An antibody variable region, one heavy chain and one light chain, sits on TFB5, a small subunit of the general transcription and DNA repair factor IIH, here from a fungus of the Eurotiomycetidae. What would make it sit better? Every structure and every binding verdict below is computed, the verdicts coming from how well predicted interfaces score; nothing has been measured.

The target's sequence: MPRAVRGLLIECDPSIKAMILKYDEERHDYIVEDLDDENHLVIKESQLQSLKARLDQDLDEKIMQLDDSESE

The starting antibody, heavy and light chains: VH: EVQLVESGGGLMRPGGSLKLSCAASGFTFSDADMSWVRQTPEKRLEWVAYIISKGGIKYYADTEKGRFTISRDNAKNTLYLQLSSLKIEDTAMYYCVRSLGDGPDLAYWGQGTSVTVSS VL: DIKMTQSPSSMYASLGERVTFTCKASQDISSSVSWFQQRPGKSPKTLIYRASNLLDGVPSRFSGSGSGQDYSLTISSLEYEDMGVYFCLQNFSLPLTFGGGTKLELK

The two are predicted to dock like this:
């Protein structure tokens, strides 16, 4: 068994939590524990930067779409 | 030149609420992780909260026990800290702090805004 | 939580002296340490990140060193503007934690 993974309790909007849950489906790389609260999640601290990078990419795509509509 | 200007501090009674703002300029705000740090009257520095550059992940120090909310408006280049259920021990100078870019480090500090909680 | 210990709480030095500040972590923090200067009445200013890297605009008389649990900040030749309080910070693990600071005063 690997060493125990240090969990980090984060706050996020329900839509962001849903994205993280989806990312975790393939290999369970990110989540230590899913709490009953839709705004909180316990993630592996060692994965914070990887998770941030993945979220930044997906959110940048949405911002690019909004910029096109807002530039008027 | 990186500039961070905090505002919204003041004198409050216990149980009150206050929203701090931090106006950012001189860098791409939406690419930077941000933190709030406070300095107590005893001059101790305490990290309060962190938010990633796009706002999706927030982390809070346990000492505020869910009373504070960090947020950001990347269209307005502004960082916020909502203080609720204020206690006397929340009395401090509150600083807006920008990270270098990779994670929750503390590179550029604002001027600070003062919060005093007294009965 | 990782505890950062700075001692002594204050020290005196003369202009031109070599001054060294120390900071000890309660565990190995893999050089994930930053150093800040706070001049009287001012906000903190970051000097060093990742143990030994100077932030842009910081004078070269400042340097950082250390590994594991033990870290140092050195001023090679003290100048008048260096008076103030010096803090260390670990950013190895959340929550970020600061040392208690060392005040530097002119003899």
């Amino acid at each position: 068994m690997p060493r125990a993974v240090r969990g980090l309790l984060i706050e996020c909007d329900p839509s962001i939590k849903a994205m993280i849950l989806k990312y975790d489906e393939e290999r369970h790389d990110y989540i230590v524990e899913d709490l009953d609260d839709e705004n909180h999640l316990v993630i592996k601290e060692s994965q914070l930067q990887s998770l941030k990078a993945r979220l930044d990419q997906d959110l940048d795509e949405k911002i690019m779409q909004l910029d096109d509509s807002e530039s008027e | 030149e990186v500039q961070l200007v905090e505002s919204g501090g003041g004198l409050m009674r216990p149980g009150g609420s206050l929203k701090l703002s931090c106006a950012a300029s001189g860098f791409t705000f939406s690419d930077a992780d941000m933190s709030w740090v406070r300095q107590t009257p005893e001059k101790r520095l305490e990290w309060v909260a962190y938010i990633i550059s796009k706002g999706g992940i927030k982390y809070y120090a346990d000492t505020e026990k869910g009373r504070f909310t960090i947020s950001r408006d990347n269209a307005k280049n502004t960082l916020y800290l909502q203080l609720s259920s204020l206690k006397i021990e929340d009395t401090a100078m509150y600083y807006c702090v920008r990270s270098l870019g990779d994670g929750p480090d503390l590179a550029y500090w604002g001027q600070g805004t003062s919060v005093t909680v007294s009965s | 939580d990782i505890k950062m210990t700075q001692s002594p709480s204050s020290m005196y030095a003369s202009l031109g002296e070599r001054v060294t500040f120390t900071c000890k972590a309660s565990q190995d923090i893999s050089s994930s340490v930053s150093w800040f200067q706070q001049r009287p009445g001012k906000s903190p200013k970051t000097l060093i990140y990742r143990a030994s890297n100077l932030l842009d605009g910081v004078p070269s008389r400042f340097s950082g060193s250390g590994s594991g649990q033990d870290y140092s900040l050195t001023i090679s030749s003290l100048e008048y503007e260096d008076m103030g309080v010096y803090f260390c910070l670990q950013n190895f693990s959340l929550p970020l934690t600061f040392g208690g600071g060392t005040k530097l005063e002119l003899k």

Residues are numbered straight along each chain, not by an antibody numbering scheme.

The heavy chain does most of the work, mainly through its second CDR loop. Heavy-chain Ile57 sits among the target's Ile10, Leu48, Leu51 and Leu55, a greasy patch shared by a strand and a helix. Next to it, heavy-chain Lys58 pairs backbone to backbone with the target's Glu11, and heavy-chain Tyr59 lies over the target's Leu8 and Leu9. Charge matters too: heavy-chain Asp33, in the first CDR loop, forms a salt bridge with the target's Lys52, while heavy-chain Lys54 rests against the target's Asp56. At the edge, light-chain Ser93 and Leu94 reach the target's Arg6, and Leu94 also meets Glu45 and Leu8. This design is the first parent.

Begin in the third heavy-chain CDR loop. What does heavy-chain Asp102Phe do to binding? In the parent, Asp102 only grazes the target's Gln49.

It is predicted to leave binding about unchanged, so the parent stays. Phe102 finds no steady contact on the target, although heavy-chain Lys58 now forms a salt bridge with the target's Glu11. Asp102 had little contact to lose, which probably explains the small effect.

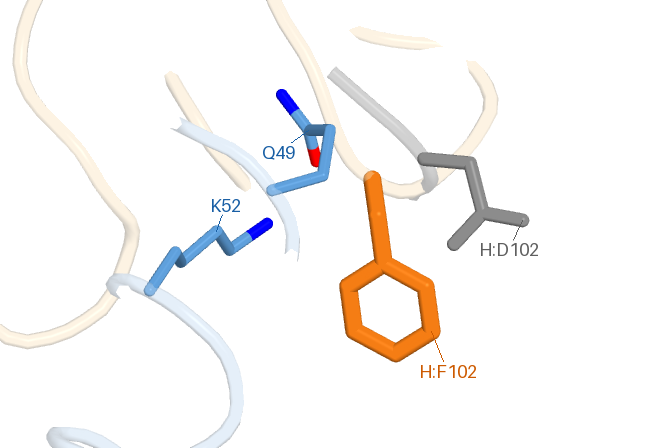
Heavy-chain Asp102Phe near the target's Gln49 and Lys52, with the old side chain in gray, the new one in orange and the target's residues in blue. Only one of the repeated predictions is pictured each time, with dashes for its possible hydrogen bonds; the discussion ignores those that don't recur across predictions.

One position along, what's the verdict on heavy-chain Gly103Ser? Gly103 lightly brushes the target's Gln49 and Lys52.

Neutral: predicted binding is about the same, and the parent is kept. Ser103 still just brushes Gln49. A small polar side chain seems to add little at this margin.

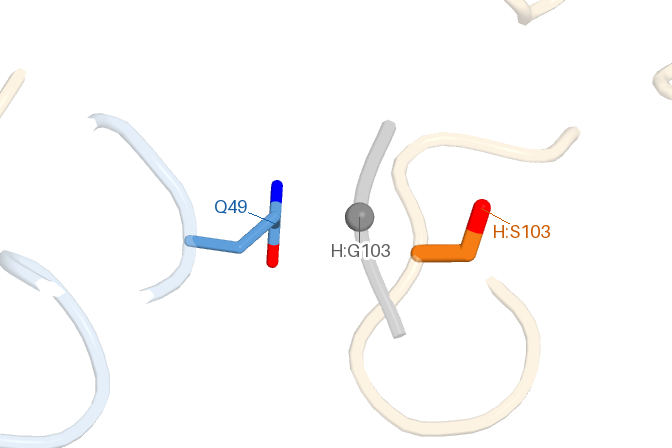
Heavy-chain Gly103Ser beside the target's Gln49.

Should you prioritize heavy-chain Lys54Tyr + Asp102Asn when choosing which binders to make? Lys54 lies against the target's Asp56, and Asp102 grazes Gln49.

No, deprioritize it: binding is predicted to fall, and the parent holds. The model gives no trustworthy placement for either new side chain, so there are no new contacts to read. Losing a positive charge beside Asp56 may contribute, but the two changes came together and neither can be blamed alone.

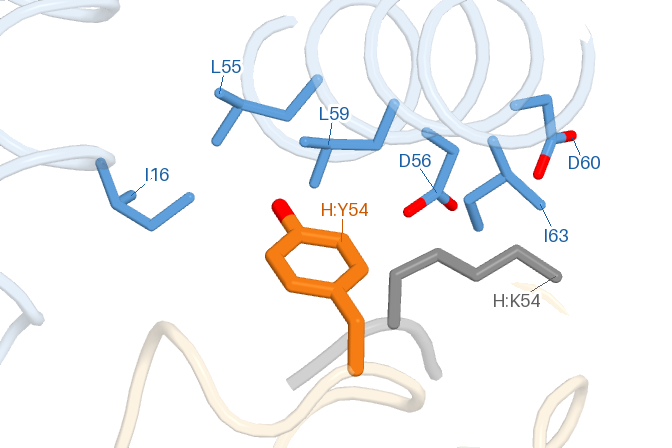
Heavy-chain Lys54Tyr among the target's Ile16, Leu55, Asp56, Leu59, Asp60 and Ile63.

Now a pair spanning both chains: what does heavy-chain Asp102Glu + light-chain Leu94Ile do to binding? Asp102 still grazes Gln49. Leu94 packs against the target's Leu8, and its backbone hydrogen-bonds to Arg6 and Glu45.

Predicted binding is about level with the parent, which carries on. Glu102 now makes a backbone hydrogen bond to Gln49. Ile94 keeps Leu8 and the backbone bond to Glu45 but loses the one to Arg6, while heavy-chain Tyr59 trades Leu9 for Leu48. Swapping one greasy side chain for another at light-chain 94 is a mild change, which fits the result.

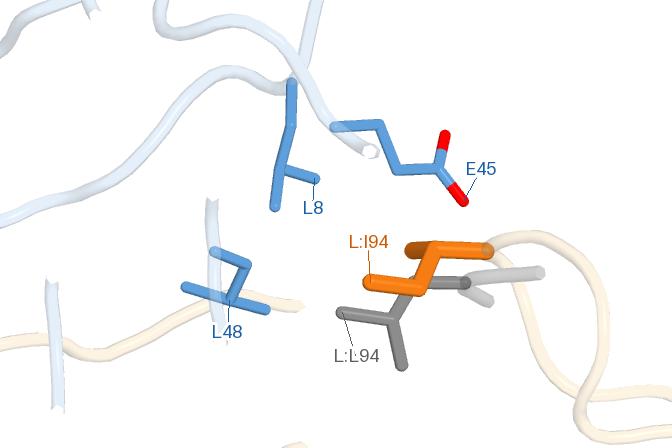
Light-chain Leu94Ile facing the target's Leu8, Glu45 and Leu48.

Move to the centre of the interface. What's the verdict on heavy-chain Gly56Tyr + Ile57Leu? Gly56 skims the target's Glu11, Cys12 and Ile16, while Ile57 fills the greasy patch formed by Ile10, Leu48, Leu51 and Leu55.

Unfavourable, with weaker predicted binding, so the parent is unchanged. Neither new side chain is placed reliably. Tyrosine is far bulkier than glycine, and crowding is a plausible cause, but the pair doesn't show which change does the harm.

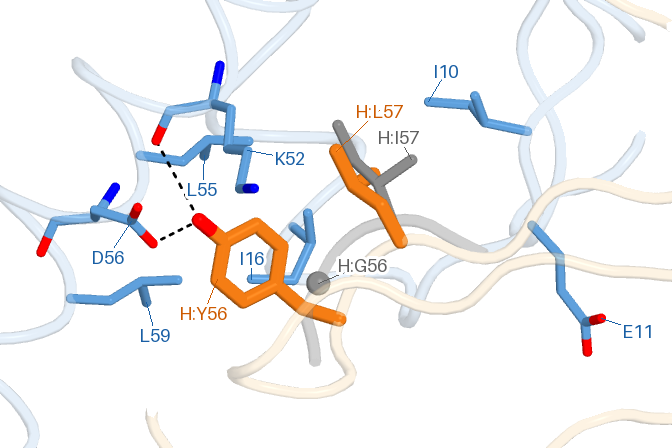
Heavy-chain Gly56Tyr and Ile57Leu with the target's Ile10, Glu11, Ile16, Lys52, Leu55, Asp56 and Leu59.

Should heavy-chain Tyr59Asp + light-chain Leu94Thr be a priority? Tyr59 covers the target's Leu8 and Leu9. Leu94 also packs on Leu8 and holds Arg6 and Glu45 through its backbone.

No, put it well down the list: predicted binding drops sharply, and the parent stays. The mutant's own contacts can't be read with confidence. Both changes make the binder more polar where it meets leucines, and a charged aspartate is an especially poor match for them, though the trial doesn't separate the two.

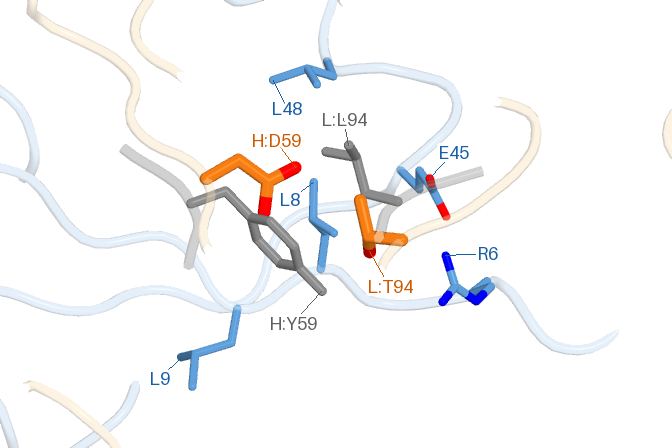
Heavy-chain Tyr59Asp and light-chain Leu94Thr, laid onto the parent's pose, near the target's Arg6, Leu8, Leu9, Glu45 and Leu48.

Take light-chain 94 on its own. What does light-chain Leu94Asp do to binding? The parent's leucine has the same contacts as before: Leu8 through its side chain, Arg6 and Glu45 through its backbone.

It is predicted to leave binding about unchanged, and the parent continues. Asp94 keeps all of those contacts. Elsewhere, heavy-chain Lys54 loses Asp56 and heavy-chain Tyr59 swaps Leu9 for Leu48. The surviving backbone bonds, which don't depend on side-chain type, may be why even a charge is tolerated.

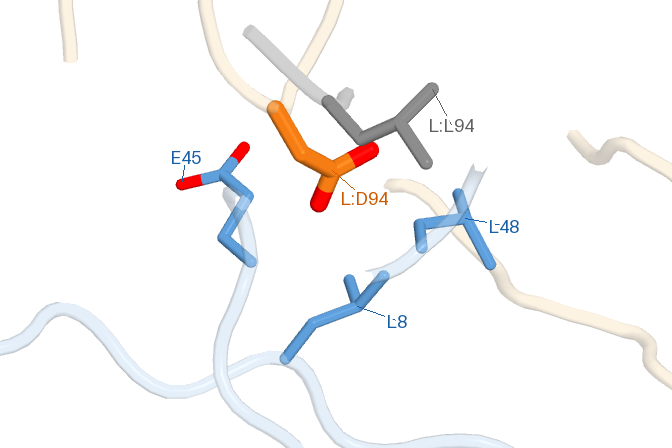
Light-chain Leu94Asp by the target's Leu8, Glu45 and Leu48.

What's the verdict on heavy-chain Asp33Tyr? Asp33 packs against the target's Lys52 and forms a salt bridge with it.

Strongly unfavourable: much weaker binding is predicted, and the parent remains. No reliable pose emerges for Tyr33. Tyrosine carries no negative charge to answer the lysine, so the lost salt bridge is a likely part of the cost.

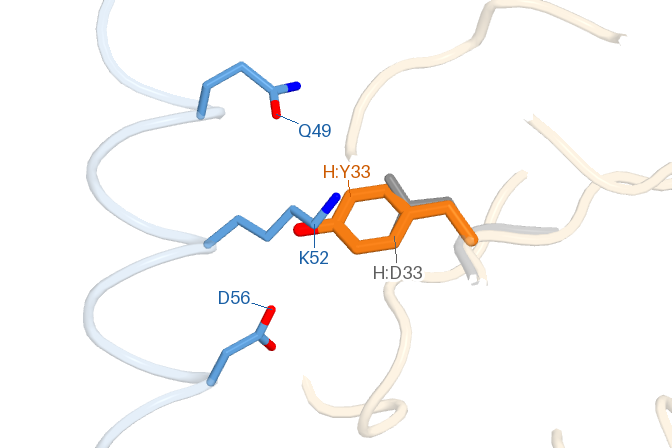
Heavy-chain Asp33Tyr, laid onto the parent's pose, close to the target's Gln49, Lys52 and Asp56.

Should you prioritize heavy-chain Ile57Gln + Lys58Ala? Ile57 is buried among Ile10, Leu48, Leu51 and Leu55, and Lys58 both packs on the target's Glu11 and pairs with it backbone to backbone.

No: binding is predicted to fall a long way, and the parent stands. Neither replacement has a dependable position. Glutamine puts a polar group where the target is greasy, and alanine gives up lysine's charge and length near Glu11. Either could matter, and the pair leaves their shares unknown.

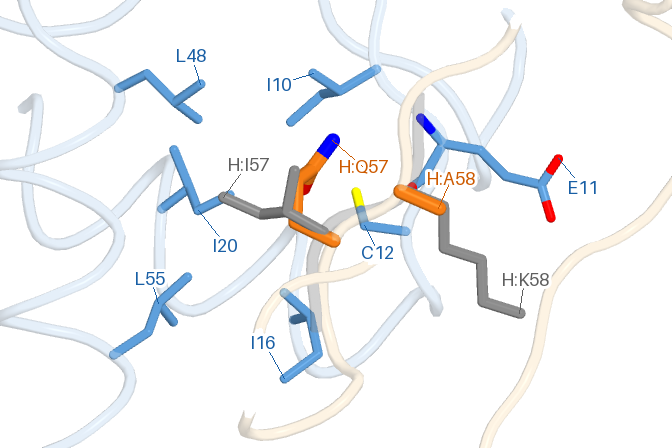
Heavy-chain Ile57Gln and Lys58Ala, laid onto the parent's pose, around the target's Ile10, Glu11, Cys12, Ile16, Ile20, Leu48 and Leu55.

Back at the third heavy-chain loop, what does heavy-chain Pro104Ile do to binding? Pro104 has only a glancing touch on the target's Gln49.

Little, by prediction: binding stays about the same and so does the parent. Ile104 glances off Leu48 as well as Gln49. One nonpolar residue replaces another at the rim, and the extra touch is probably too slight to count.

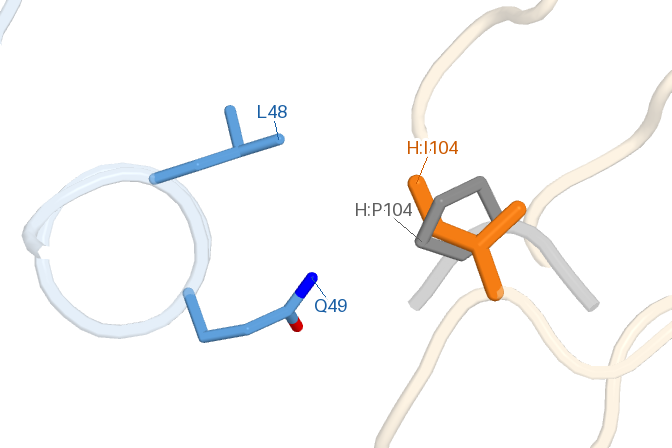
Heavy-chain Pro104Ile next to the target's Leu48 and Gln49.

What's the verdict on heavy-chain Tyr59Ile? The parent's tyrosine lies across the target's Leu8 and Leu9.

Favourable, and by a wide margin: binding is predicted to improve greatly, and this mutant becomes the new parent. Ile59 packs on Leu8, Ile10 and Leu48, linking strand and helix. A compact, wholly nonpolar side chain likely suits these aliphatic neighbours better than tyrosine with its polar hydroxyl.

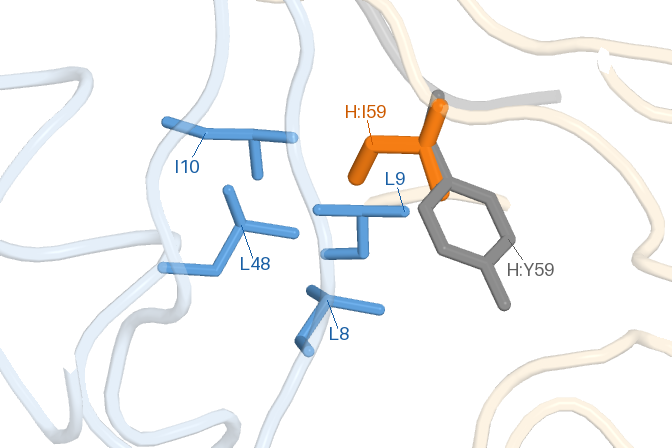
Heavy-chain Tyr59Ile among the target's Leu8, Leu9, Ile10 and Leu48.

With Ile59 in place, should heavy-chain Asp33Gln be prioritized? Asp33 still holds its salt bridge with the target's Lys52.

No, deprioritize it: predicted binding falls, and the Ile59 parent is kept. Gln33 still packs on Lys52 but has no charge to form the salt bridge. Heavy-chain Ser53 gains a hydrogen bond to Asp56, which evidently doesn't make up the difference in the model.

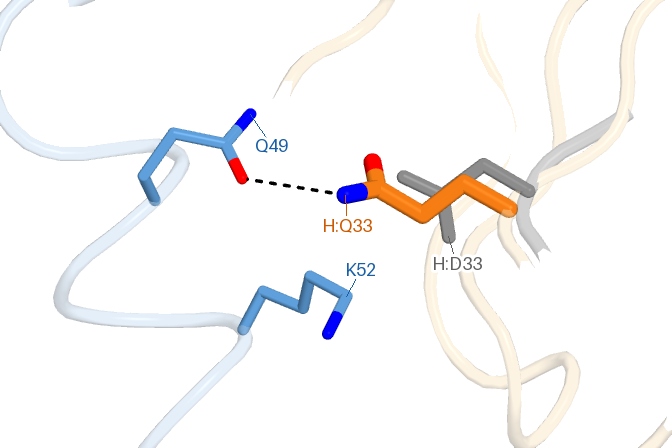
Heavy-chain Asp33Gln beside the target's Gln49 and Lys52.

Now keep the charge but lengthen the side chain: what does heavy-chain Asp33Glu + light-chain Phe92Tyr do to binding? Asp33 bridges to Lys52, while Phe92 has no steady contact with the target.

Binding is predicted to stay about the same, so the parent does too. Glu33 packs on Lys52 and keeps the salt bridge, and Tyr92 remains without steady contact. Preserving the negative charge is the likely reason position 33 accepts this change.

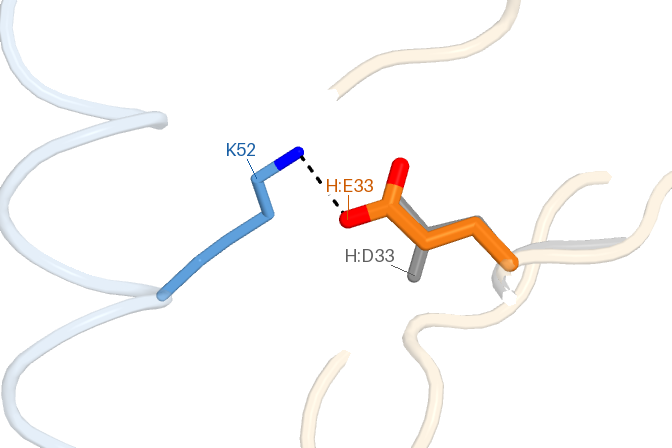
Heavy-chain Asp33Glu facing the target's Lys52.

What's the verdict on heavy-chain Gly56Ala? Gly56 skims the target's Glu11, Cys12, Asp13 and Ile16.

Favourable: predicted binding improves, and this mutant becomes the parent, carrying Ala56 alongside Ile59. Ala56 packs properly on Ile16, and heavy-chain Asp102 gains a salt bridge with Lys52. A single methyl group probably adds nonpolar contact without demanding much room.

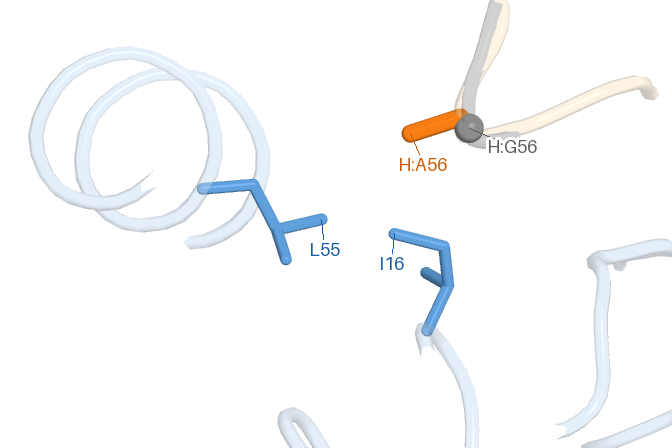
Heavy-chain Gly56Ala near the target's Ile16 and Leu55.

That new salt bridge invites a test. Should you prioritize heavy-chain Asp102Asn? Asp102 now pairs with the target's Lys52.

There is no particular reason to: predicted binding is about unchanged, and the parent stays. Asn102 loses the charge but hydrogen-bonds to Lys52, and that polar contact may be enough to compensate.

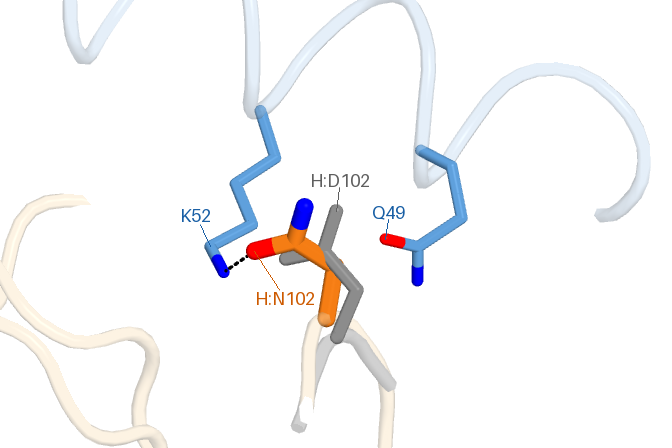
Heavy-chain Asp102Asn close to the target's Gln49 and Lys52.

What does heavy-chain Ile52Thr + light-chain Ser93His do to binding? Heavy-chain Ile52 packs on the target's Lys52, and light-chain Ser93 hydrogen-bonds to Arg6 and Glu45.

Together they are predicted to enhance it, and the mutant takes over as parent. Thr52 still packs on Lys52, while His93 packs on both Arg6 and Glu45. The larger histidine offers more surface to those two residues, a plausible gain, but the trial can't divide the credit between the changes.

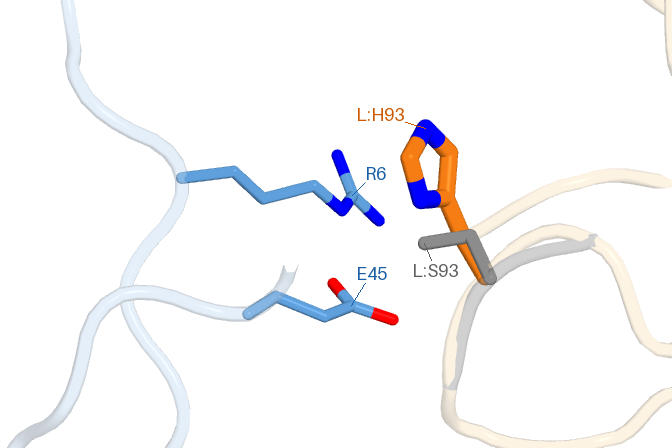
Light-chain Ser93His between the target's Arg6 and Glu45.

This last mutant is the best design overall, predicted to bind far better than the starting antibody. It carries heavy-chain Ile52Thr, Gly56Ala and Tyr59Ile, plus light-chain Ser93His.

The final sequence: VH: EVQLVESGGGLMRPGGSLKLSCAASGFTFSDADMSWVRQTPEKRLEWVAYITSKGAIKIYADTEKGRFTISRDNAKNTLYLQLSSLKIEDTAMYYCVRSLGDGPDLAYWGQGTSVTVSS VL: DIKMTQSPSSMYASLGERVTFTCKASQDISSSVSWFQQRPGKSPKTLIYRASNLLDGVPSRFSGSGSGQDYSLTISSLEYEDMGVYFCLQNFHLPLTFGGGTKLELK

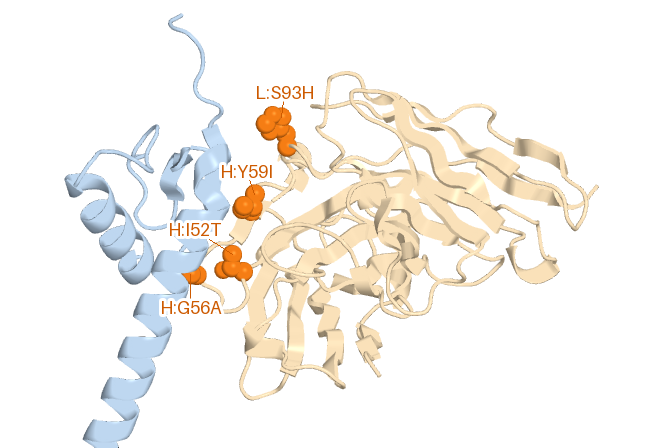
The whole final complex, with the target in pale blue, the binder in pale orange and the side chains that differ from the start as orange spheres.

So what does this target want from a binder? The predictions favor a greasy centre ringed by matched charges. At heavy-chain 59, use a compact aliphatic residue: isoleucine far outdoes tyrosine against Leu8, Ile10 and Leu48, and the pair containing aspartate there fares very badly. Keep isoleucine at heavy-chain 57, within its leucine-rich patch, and lysine at 58, beside Glu11. Replacements at both were only tried in pairs, so that advice is more cautious.

At heavy-chain 33, keep an acid to face Lys52. Aspartate and glutamate look equivalent, glutamine is worse and tyrosine much worse. At heavy-chain 56, stay small: alanine helps, while tyrosine appears in a weaker pair. Lysine at heavy-chain 54 suits Asp56, though its replacement was never tested alone.

Threonine at heavy-chain 52 and histidine at light-chain 93 are favored as a pair, with their separate worth unknown. Heavy-chain 102 to 104 and light-chain 94 tolerate several side chains, so they are poor places to expect large gains. Above all, avoid putting polar or charged groups against the greasy centre, and avoid removing the negative charge that meets Lys52.